# A nanobody against methylated-DNA--[protein]-cysteine S-methyltransferase

The target, from Chloroflexota: MTGFFERVYRVVRRIPPGRVVSYGDVARMLEHPHAARTVGWALGSLPEGSGVPWQRVINSEGRVSTSHQEDGVNLQRALLEAEGVEFDESGRVDWGRFGWVGLSRQEIEALLDA

The starting nanobody, numbered sequentially along its chain: EVQLVESGGGLVQAGGFLRLSCELRGSVFSTIDSAWFRQAPGKEREFVAGMFDTTIYAEFVKGRFTISRDNAKSTVYLQMSSLKPEDTAIYFCARLVERIVGGIDYWTRYWGRGTQVTVSS

The two are predicted to dock like this:
């Protein structure tokens, strides 16, 4: 049986480069619409070199996590900018330009084990 | 300064029981989430159990462990039963706390130093 953390990783691997989703979007795709923080814990638990594109998951306000901030540099933002994602003056991403539509229910079921 | 202090680890025979404790010391605005992770020698750290916006357990737990919390003591527990040699690892507590500075929410994750659990056959 695939655990919730592994289900998060499988969904996140499907986010295209240069696109973003919210923690809540991932939670909703996994039929746990109230588990956005649990999604955050799953992504924050990834080892280095995992290959899971955790940087593509941001908060619903369009902002990156401050947990990757050091000396005025945010790793998540830097990785997203390298993928072509743009941030406005207040550090927010335009959902219309960079938001990912996600996976259909059928695609989710095929991905997980339904 | 916020500090997480784990205790309750030790050497136990297979099939045995342990209760791990994780006390939060220091001042915070609130405690949001608590979790247990583990790391065996030569392996990557892995999730065990968490009390987040929902309570979840890693697949390998299979009902053998229970996470719980005592708010009066600022402590989270991991009750471990039916222990197996495969459960041998350093167990780490992690907690997400809320700090409000200038009206802005800052959520900071802290990690404990870990407590060793060794399960002999």
């Amino acid at each position: 049986m695939t655990g919730f953390f592994e289900r998060v990783y499988r969904v996140v691997r499907r986010i295209p480069p240069g696109r973003v989703v919210s923690y809540g979007d991932v939670a909703r795709m996994l039929e746990h619409p109230h588990a956005a923080r649990t999604v955050g814990w799953a992504l924050g638990s990834l080892p280095e070199g995992s290959g899971v594109p955790w940087q593509r998951v941001i908060n619903s306000e369009g902002r990156v996590s401050t947990s990757h901030q050091e000396d005025g540099v945010n790793l998540q933002r830097a990785l997203l900018e390298a993928e072509g994602v743009e941030f406005d003056e207040s550090g927010r991403v335009d959902w219309g330009r960079f938001g990912w539509v996600g996976l259909s229910r059928q695609e989710i079921e095929a991905l997980l084990d339904a | 300064e916020v500090q997480l202090v784990e205790s309750g680890g030790g050497l136990v025979q297979a099939g045995g029981f342990l209760r791990l404790s994780c006390e939060l010391r220091g001042s915070v605005f609130s405690t949001i989430d608590s979790a247990w992770f583990r790391q065996a020698p030569g392996k990557e750290r892995e999730f065990v159990a968490g009390m987040f916006d929902t309570t979840i357990y890693a697949e390998f737990v299979k009902g053998r462990f229970t996470i719980s919390r005592d708010n009066a003591k600022s402590t989270v527990y991991l009750q471990m039963s039916s222990l197996k040699p495969e459960d041998t690892a350093i167990y780490f507590c992690a907690r997400l706390v809320e700090r409000i500075v200038g009206g802005i929410d800052y959520w900071t994750r802290y990690w404990g130093r870990g407590t060793q659990v060794t399960v002999s056959s």

Every structure and outcome here is a computer's prediction, and none is a laboratory measurement.

## Around the target's Arg37 and Trp41

What does Leu96Phe + Trp107Phe, in the binder's CDR3, do to the starting design, our first reference? Predicted binding is far weaker. Leu96 grazes the target's Trp41 and Trp107 lies against its Arg37, but with the phenylalanines no reliable pose emerges, and neither swap can be singled out.

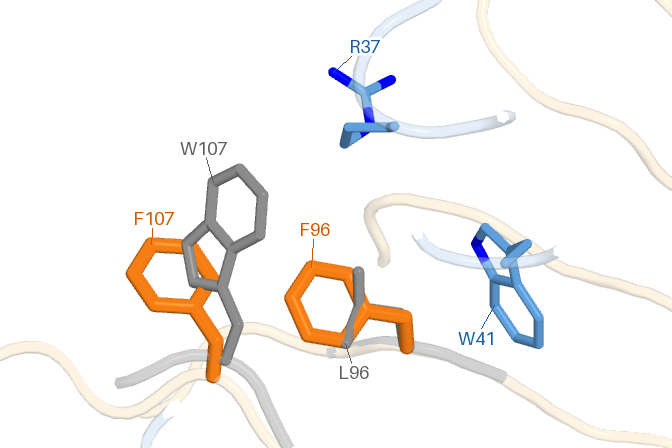
Trp107Phe and Leu96Phe, overlaid on the earlier pose near target Arg37 and Trp41, with old side chains gray, new ones orange and target residues blue. Throughout, dashed lines are the polar contacts of just the one model drawn; the text follows the consensus of the predictions, so the two can differ.

How does Phe52Ala + Arg109Ser fare? It ranks far lower, with no dependable pose. In the reference, CDR2's Phe52 meets the target's Phe5, Thr38 and Trp41, and CDR3's Arg109 also leans on Trp41. Shrinking both probably leaves that large ring poorly covered.

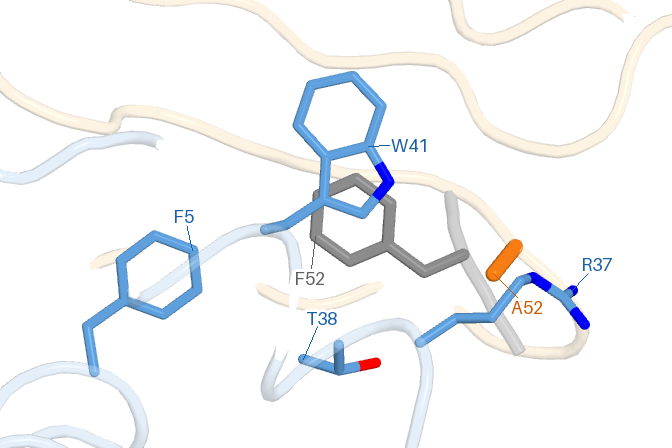
Phe52Ala, overlaid on the earlier pose, with target Phe5, Arg37, Thr38 and Trp41.

Does a change as small as Asp53Asn, in CDR2, matter? Predicted affinity decreases. Asp53 hydrogen-bonds to the target's backbone at Ala36, Arg37 and Thr38, and to the Thr38 side chain. Asn53 makes only a hydrogen bond to Arg37, and the pose shifts. These target residues begin a helix, where exposed backbone NH groups would plausibly prefer a negative charge to a neutral amide.

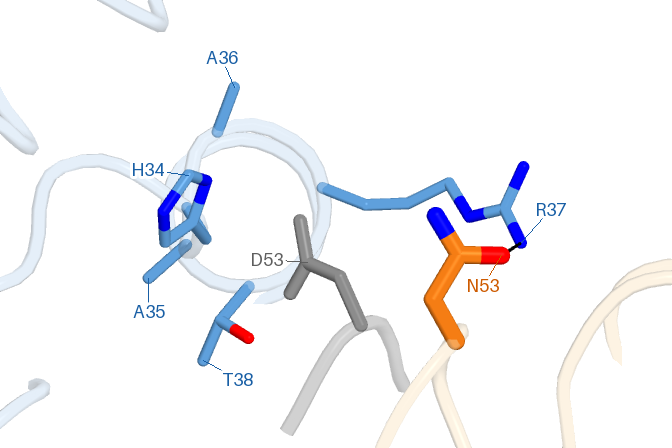
Asp53Asn beside target residues His34 through Thr38.

## CDR3 and CDR2 across the target's surface

What follows from Ile104Gln + Arg109Ile in CDR3? The pair is predicted to improve binding and becomes the reference. Ile104 has no lasting contact, whereas Gln104 rests on and hydrogen-bonds to the target's Arg63. Ile109 keeps target Trp41 and adds Gly44, a surface that should suit a nonpolar side chain. The pose also moves, bringing binder Tyr106 onto target Ser65 and Ser67, so the credit cannot be divided.

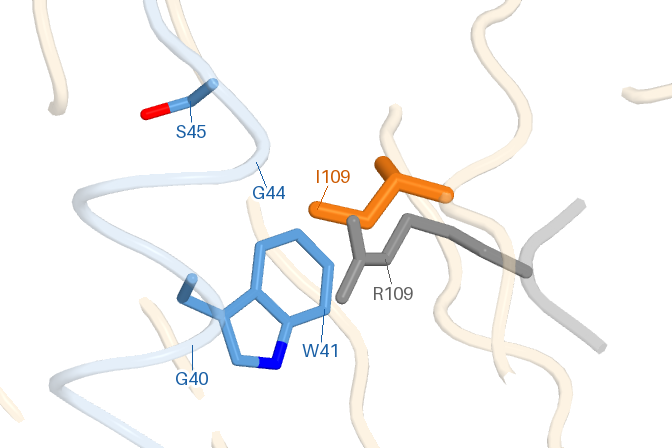
Arg109Ile with target Gly40, Trp41, Gly44 and Ser45.

Where does Ile32Met + Asp53Tyr, in CDR1 and CDR2, land? It underperforms in silico. The binder's Ile32 makes a backbone hydrogen bond to target Arg37, and Asp53 bonds to Arg37 and Thr38; neither replacement stays in contact. Losing the carboxylate may matter again, though the methionine could contribute.

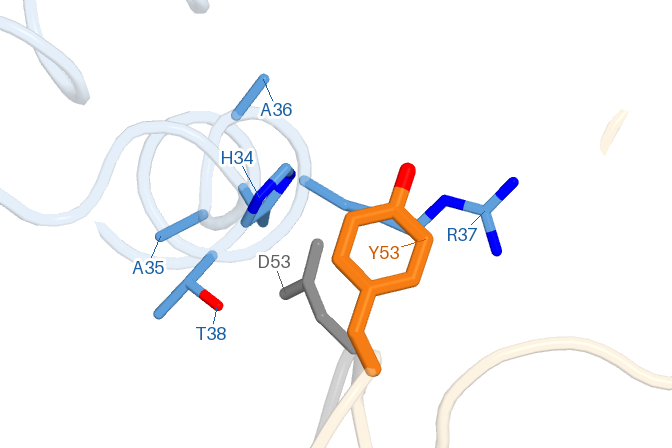
Asp53Tyr beside target residues His34 through Thr38.

And Arg95Pro + Tyr106Asp, both in CDR3? Predicted affinity decreases sharply, and the binder cannot be placed with confidence. Arg95 only brushes target Trp41, while Tyr106 lies on Ser65 and Ser67. Proline might distort the base of the loop, or aspartate might be a poor substitute for the ring.

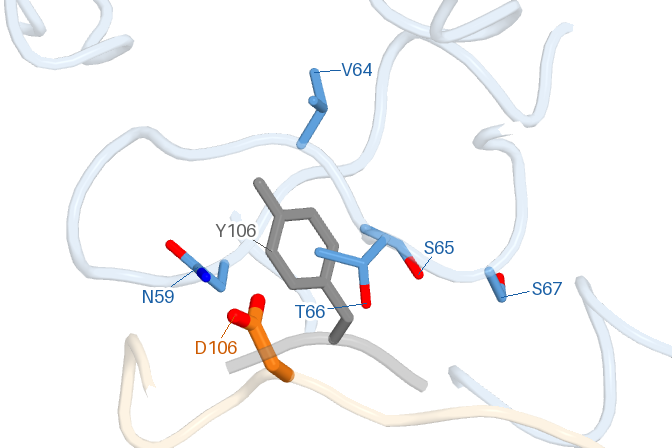
Tyr106Asp with target Asn59 and Val64 through Ser67.

What does Asp53Glu, longer by one carbon, do? It ranks higher and is the new reference. Glu53 retains the aspartate's contacts, adds packing on the target's His34 and bonds to the Ala36 backbone. The extra reach seems to seat the same charge better at the start of the helix.

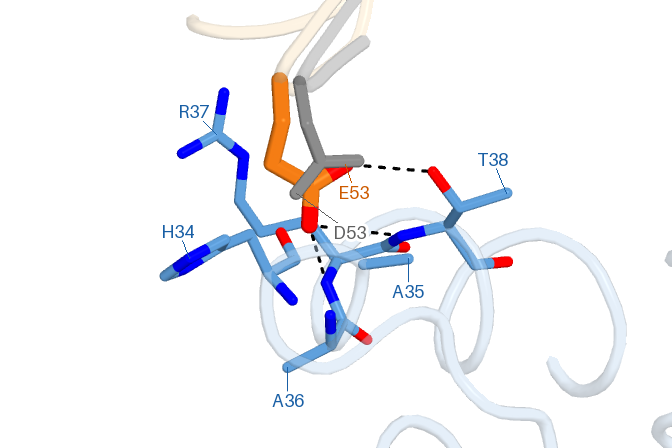
Asp53Glu beside target residues His34 through Thr38.

How does Trp107Tyr behave alone? Predicted binding is weaker. In this reference, Trp107 nestles among the target's Tyr23, Gly40, Gly44, Ser65 and Thr66, with hydrogen bonds to Ser65 and Ser67. Tyr107 holds none of these, and binder Gln104 leaves target Arg63. The smaller ring apparently cannot anchor CDR3 there.

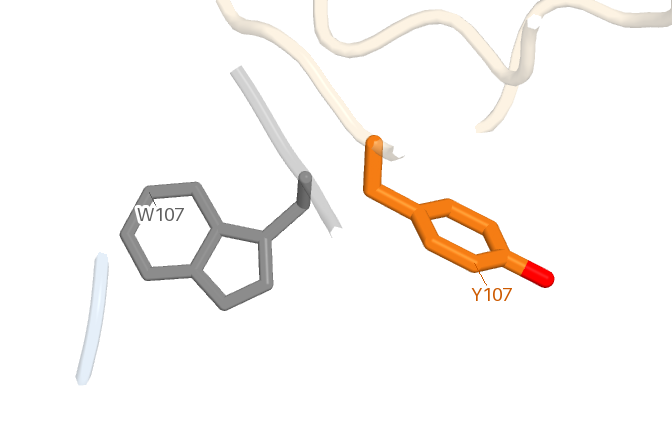
Trp107Tyr, with the old binder overlaid on the new pose and no target residue near enough to draw.

What comes of Phe52His + Ile109Tyr? The design ranks far lower and yields no trustworthy pose. Both original side chains press on target Trp41. Histidine may be too polar for that patch or tyrosine too bulky, but the pair cannot tell us which.

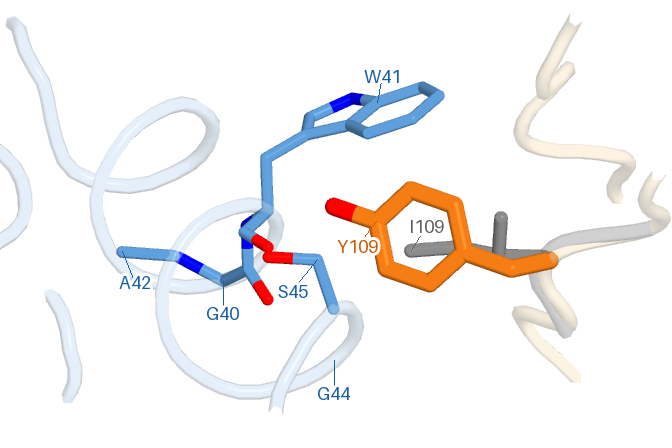
Ile109Tyr, overlaid on the earlier pose, with target Gly40, Trp41, Ala42, Gly44 and Ser45.

What about Asp105Phe, in CDR3? It is predicted to impair binding. Asp105 only skims the target's Ser65, and Phe105 finds no steady partner. Its neighbors suffer: binder Gln104, Tyr106 and Trp107 lose target Arg63, Ser67 and Tyr23, respectively. The swap probably acts through the shape of the loop.

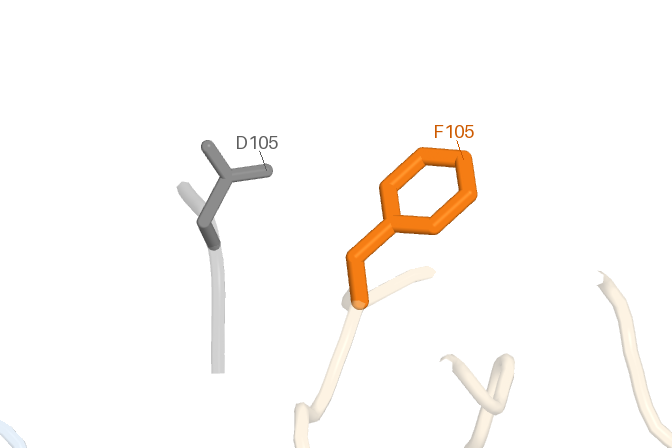
Asp105Phe, with the old binder overlaid on the new pose and no target residue within drawing range.

How does Gln104Ile + Trp107Phe compare with the reference? It underperforms by a wide margin in silico. Gln104's contact with target Arg63 disappears, as does Trp107's whole network, and the pose shifts. Neither new residue engages, which suggests that this stretch of CDR3 has let go.

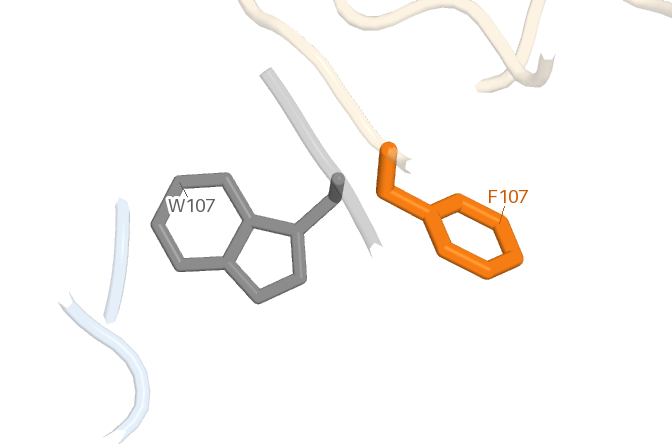
Trp107Phe, with the old binder overlaid on the new pose and no target residue close enough to show.

## CDR2 and the patch from the target's Phe4 to Trp41

What happens with Thr54Leu + Trp107Tyr? Predicted affinity increases, and both swaps enter the reference. Tyr107 again gives up the tryptophan's contacts, and the pose moves. But where CDR2's Thr54 has no stable partner, Leu54 tucks against the target's Phe4, His32, Ala35 and Thr38, and its backbone hydrogen-bonds to Thr38. Since Trp107Tyr alone ranks lower on the same reference, the gain points to leucine, probably by filling a largely nonpolar hollow.

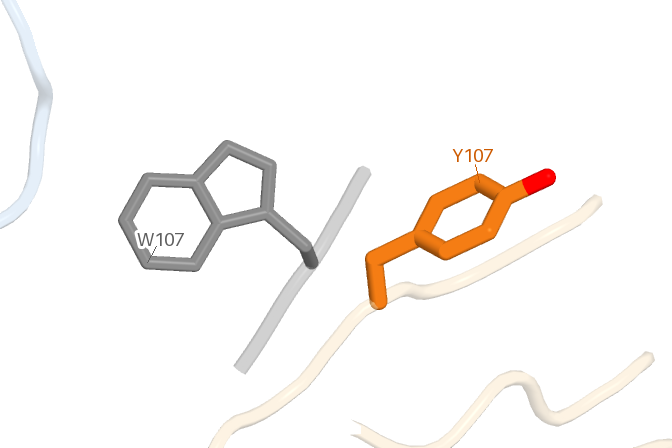
Trp107Tyr, with the old binder overlaid on the new pose and no target residue near enough to appear.

What is the effect of Glu53Asp + Leu54Lys? Predicted binding is much weaker, with no credible pose. In the reference, Glu53 now also forms a salt bridge with target Arg37, while Leu54 fills its hollow. Shortening the acid and putting a charge beside target Phe4 could each be costly.

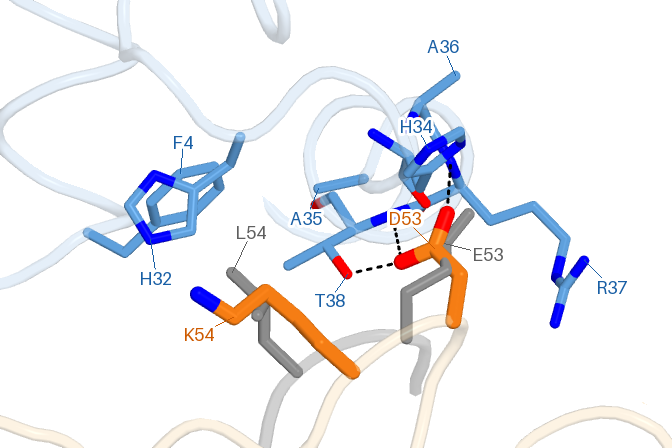
Glu53Asp and Leu54Lys with target Phe4, His32 and His34 through Thr38.

Does Ile109Val make a difference? It ranks about the same, so the reference keeps isoleucine. Both branched side chains sit on target Trp41, and the extra carbon seems to add little.

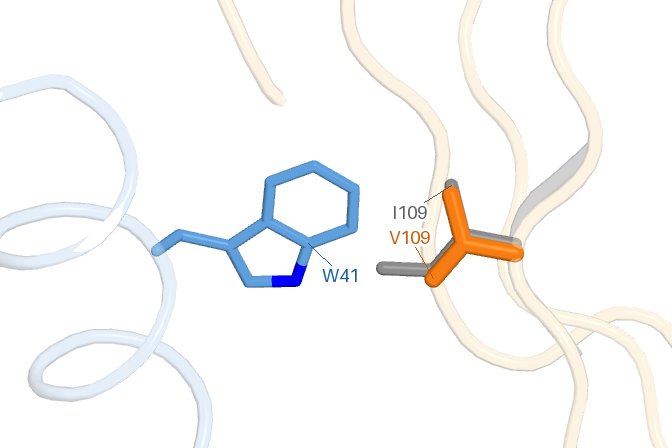
Ile109Val with target Trp41.

How about Phe52Gly + Leu54Asp? Predicted affinity decreases steeply, and no convincing pose is found. Between them, Phe52 and Leu54 cover the target's Phe4, Phe5, Thr38 and Trp41. Removing the ring and introducing an acid likely strips away much of the hydrophobic contact.

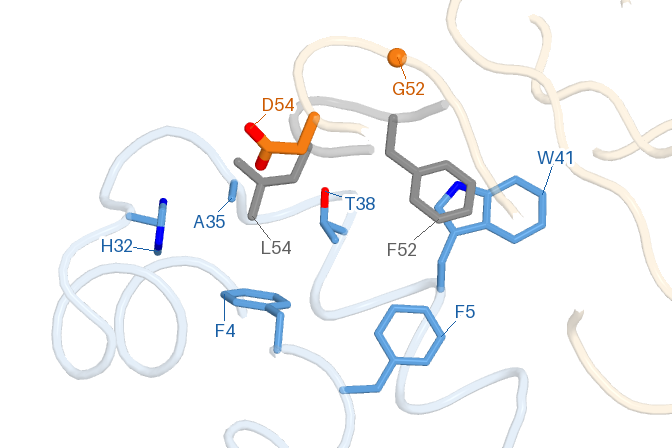
Leu54Asp and Phe52Gly, overlaid on the earlier pose, with target Phe4, Phe5, His32, Ala35, Thr38 and Trp41.

What does the added hydroxyl of Phe52Tyr do? It is predicted to impair binding severely. Tyr52 touches the same target Phe5, Thr38 and Trp41, so the contacts do not explain the drop. Perhaps the hydroxyl is buried without a partner.

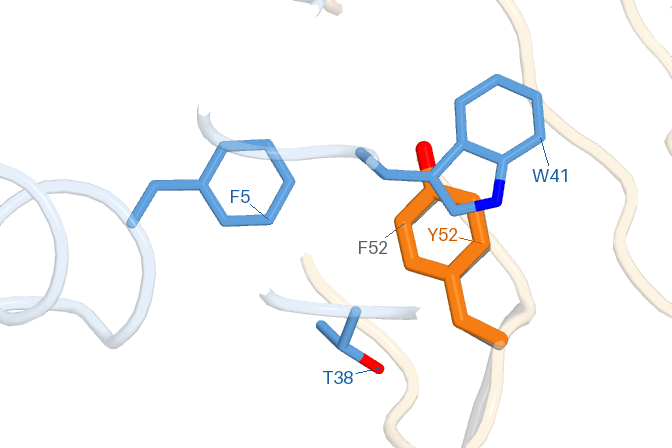
Phe52Tyr with target Phe5, Thr38 and Trp41.

And Glu53Asp on its own? It ranks far lower. Asp53 preserves the hydrogen bonds to the target's helix backbone and Thr38 side chain but loses the salt bridge to Arg37. The binder's framework Glu44 also parts from target Glu48. Once more, reach appears to matter along with charge.

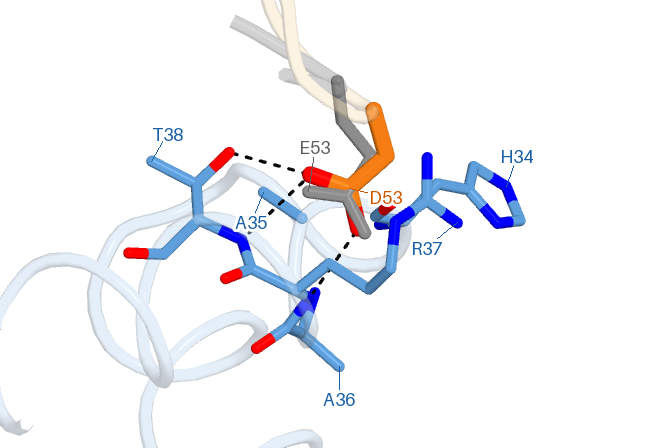
Glu53Asp beside target residues His34 through Thr38.

## What the target asks of a binder

The best design carries Asp53Glu + Thr54Leu + Ile104Gln + Trp107Tyr + Arg109Ile. It ranks far higher than the start, and its interface is predicted with confidence.

Its sequence: EVQLVESGGGLVQAGGFLRLSCELRGSVFSTIDSAWFRQAPGKEREFVAGMFELTIYAEFVKGRFTISRDNAKSTVYLQMSSLKPEDTAIYFCARLVERIVGGQDYYTIYWGRGTQVTVSS

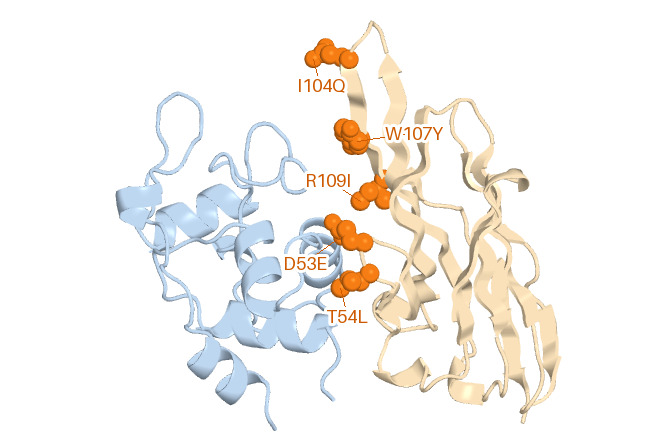
The final complex, with the target pale blue, the binder pale orange and side chains that differ from the start as orange spheres.

The predictions favor a binder built around CDR2. Position 53 needs an acid, preferably glutamate, to meet the helix backbone at target Ala36 to Thr38 and pair with Arg37. On either side, Phe52 covers target Phe5, Thr38 and Trp41, and Leu54 fills the hollow by Phe4.

Target Trp41 also accepts a branched nonpolar residue at binder position 109, either isoleucine or valine. The binder's Asp33, which bonds to target Arg37 and Trp41, and Ile56, which lies on Phe4 and Phe5, support the interface but are untested by swaps. The CDR3 contacts near target Ser65 depend on the pose, and neither Gln104 nor Tyr107 holds a steady contact in the best design.

The predictions argue against a neutral or shorter residue at binder position 53 and against replacing Phe52, even with tyrosine. Charge at position 54 also looks unfavorable, though it appears only in paired swaps.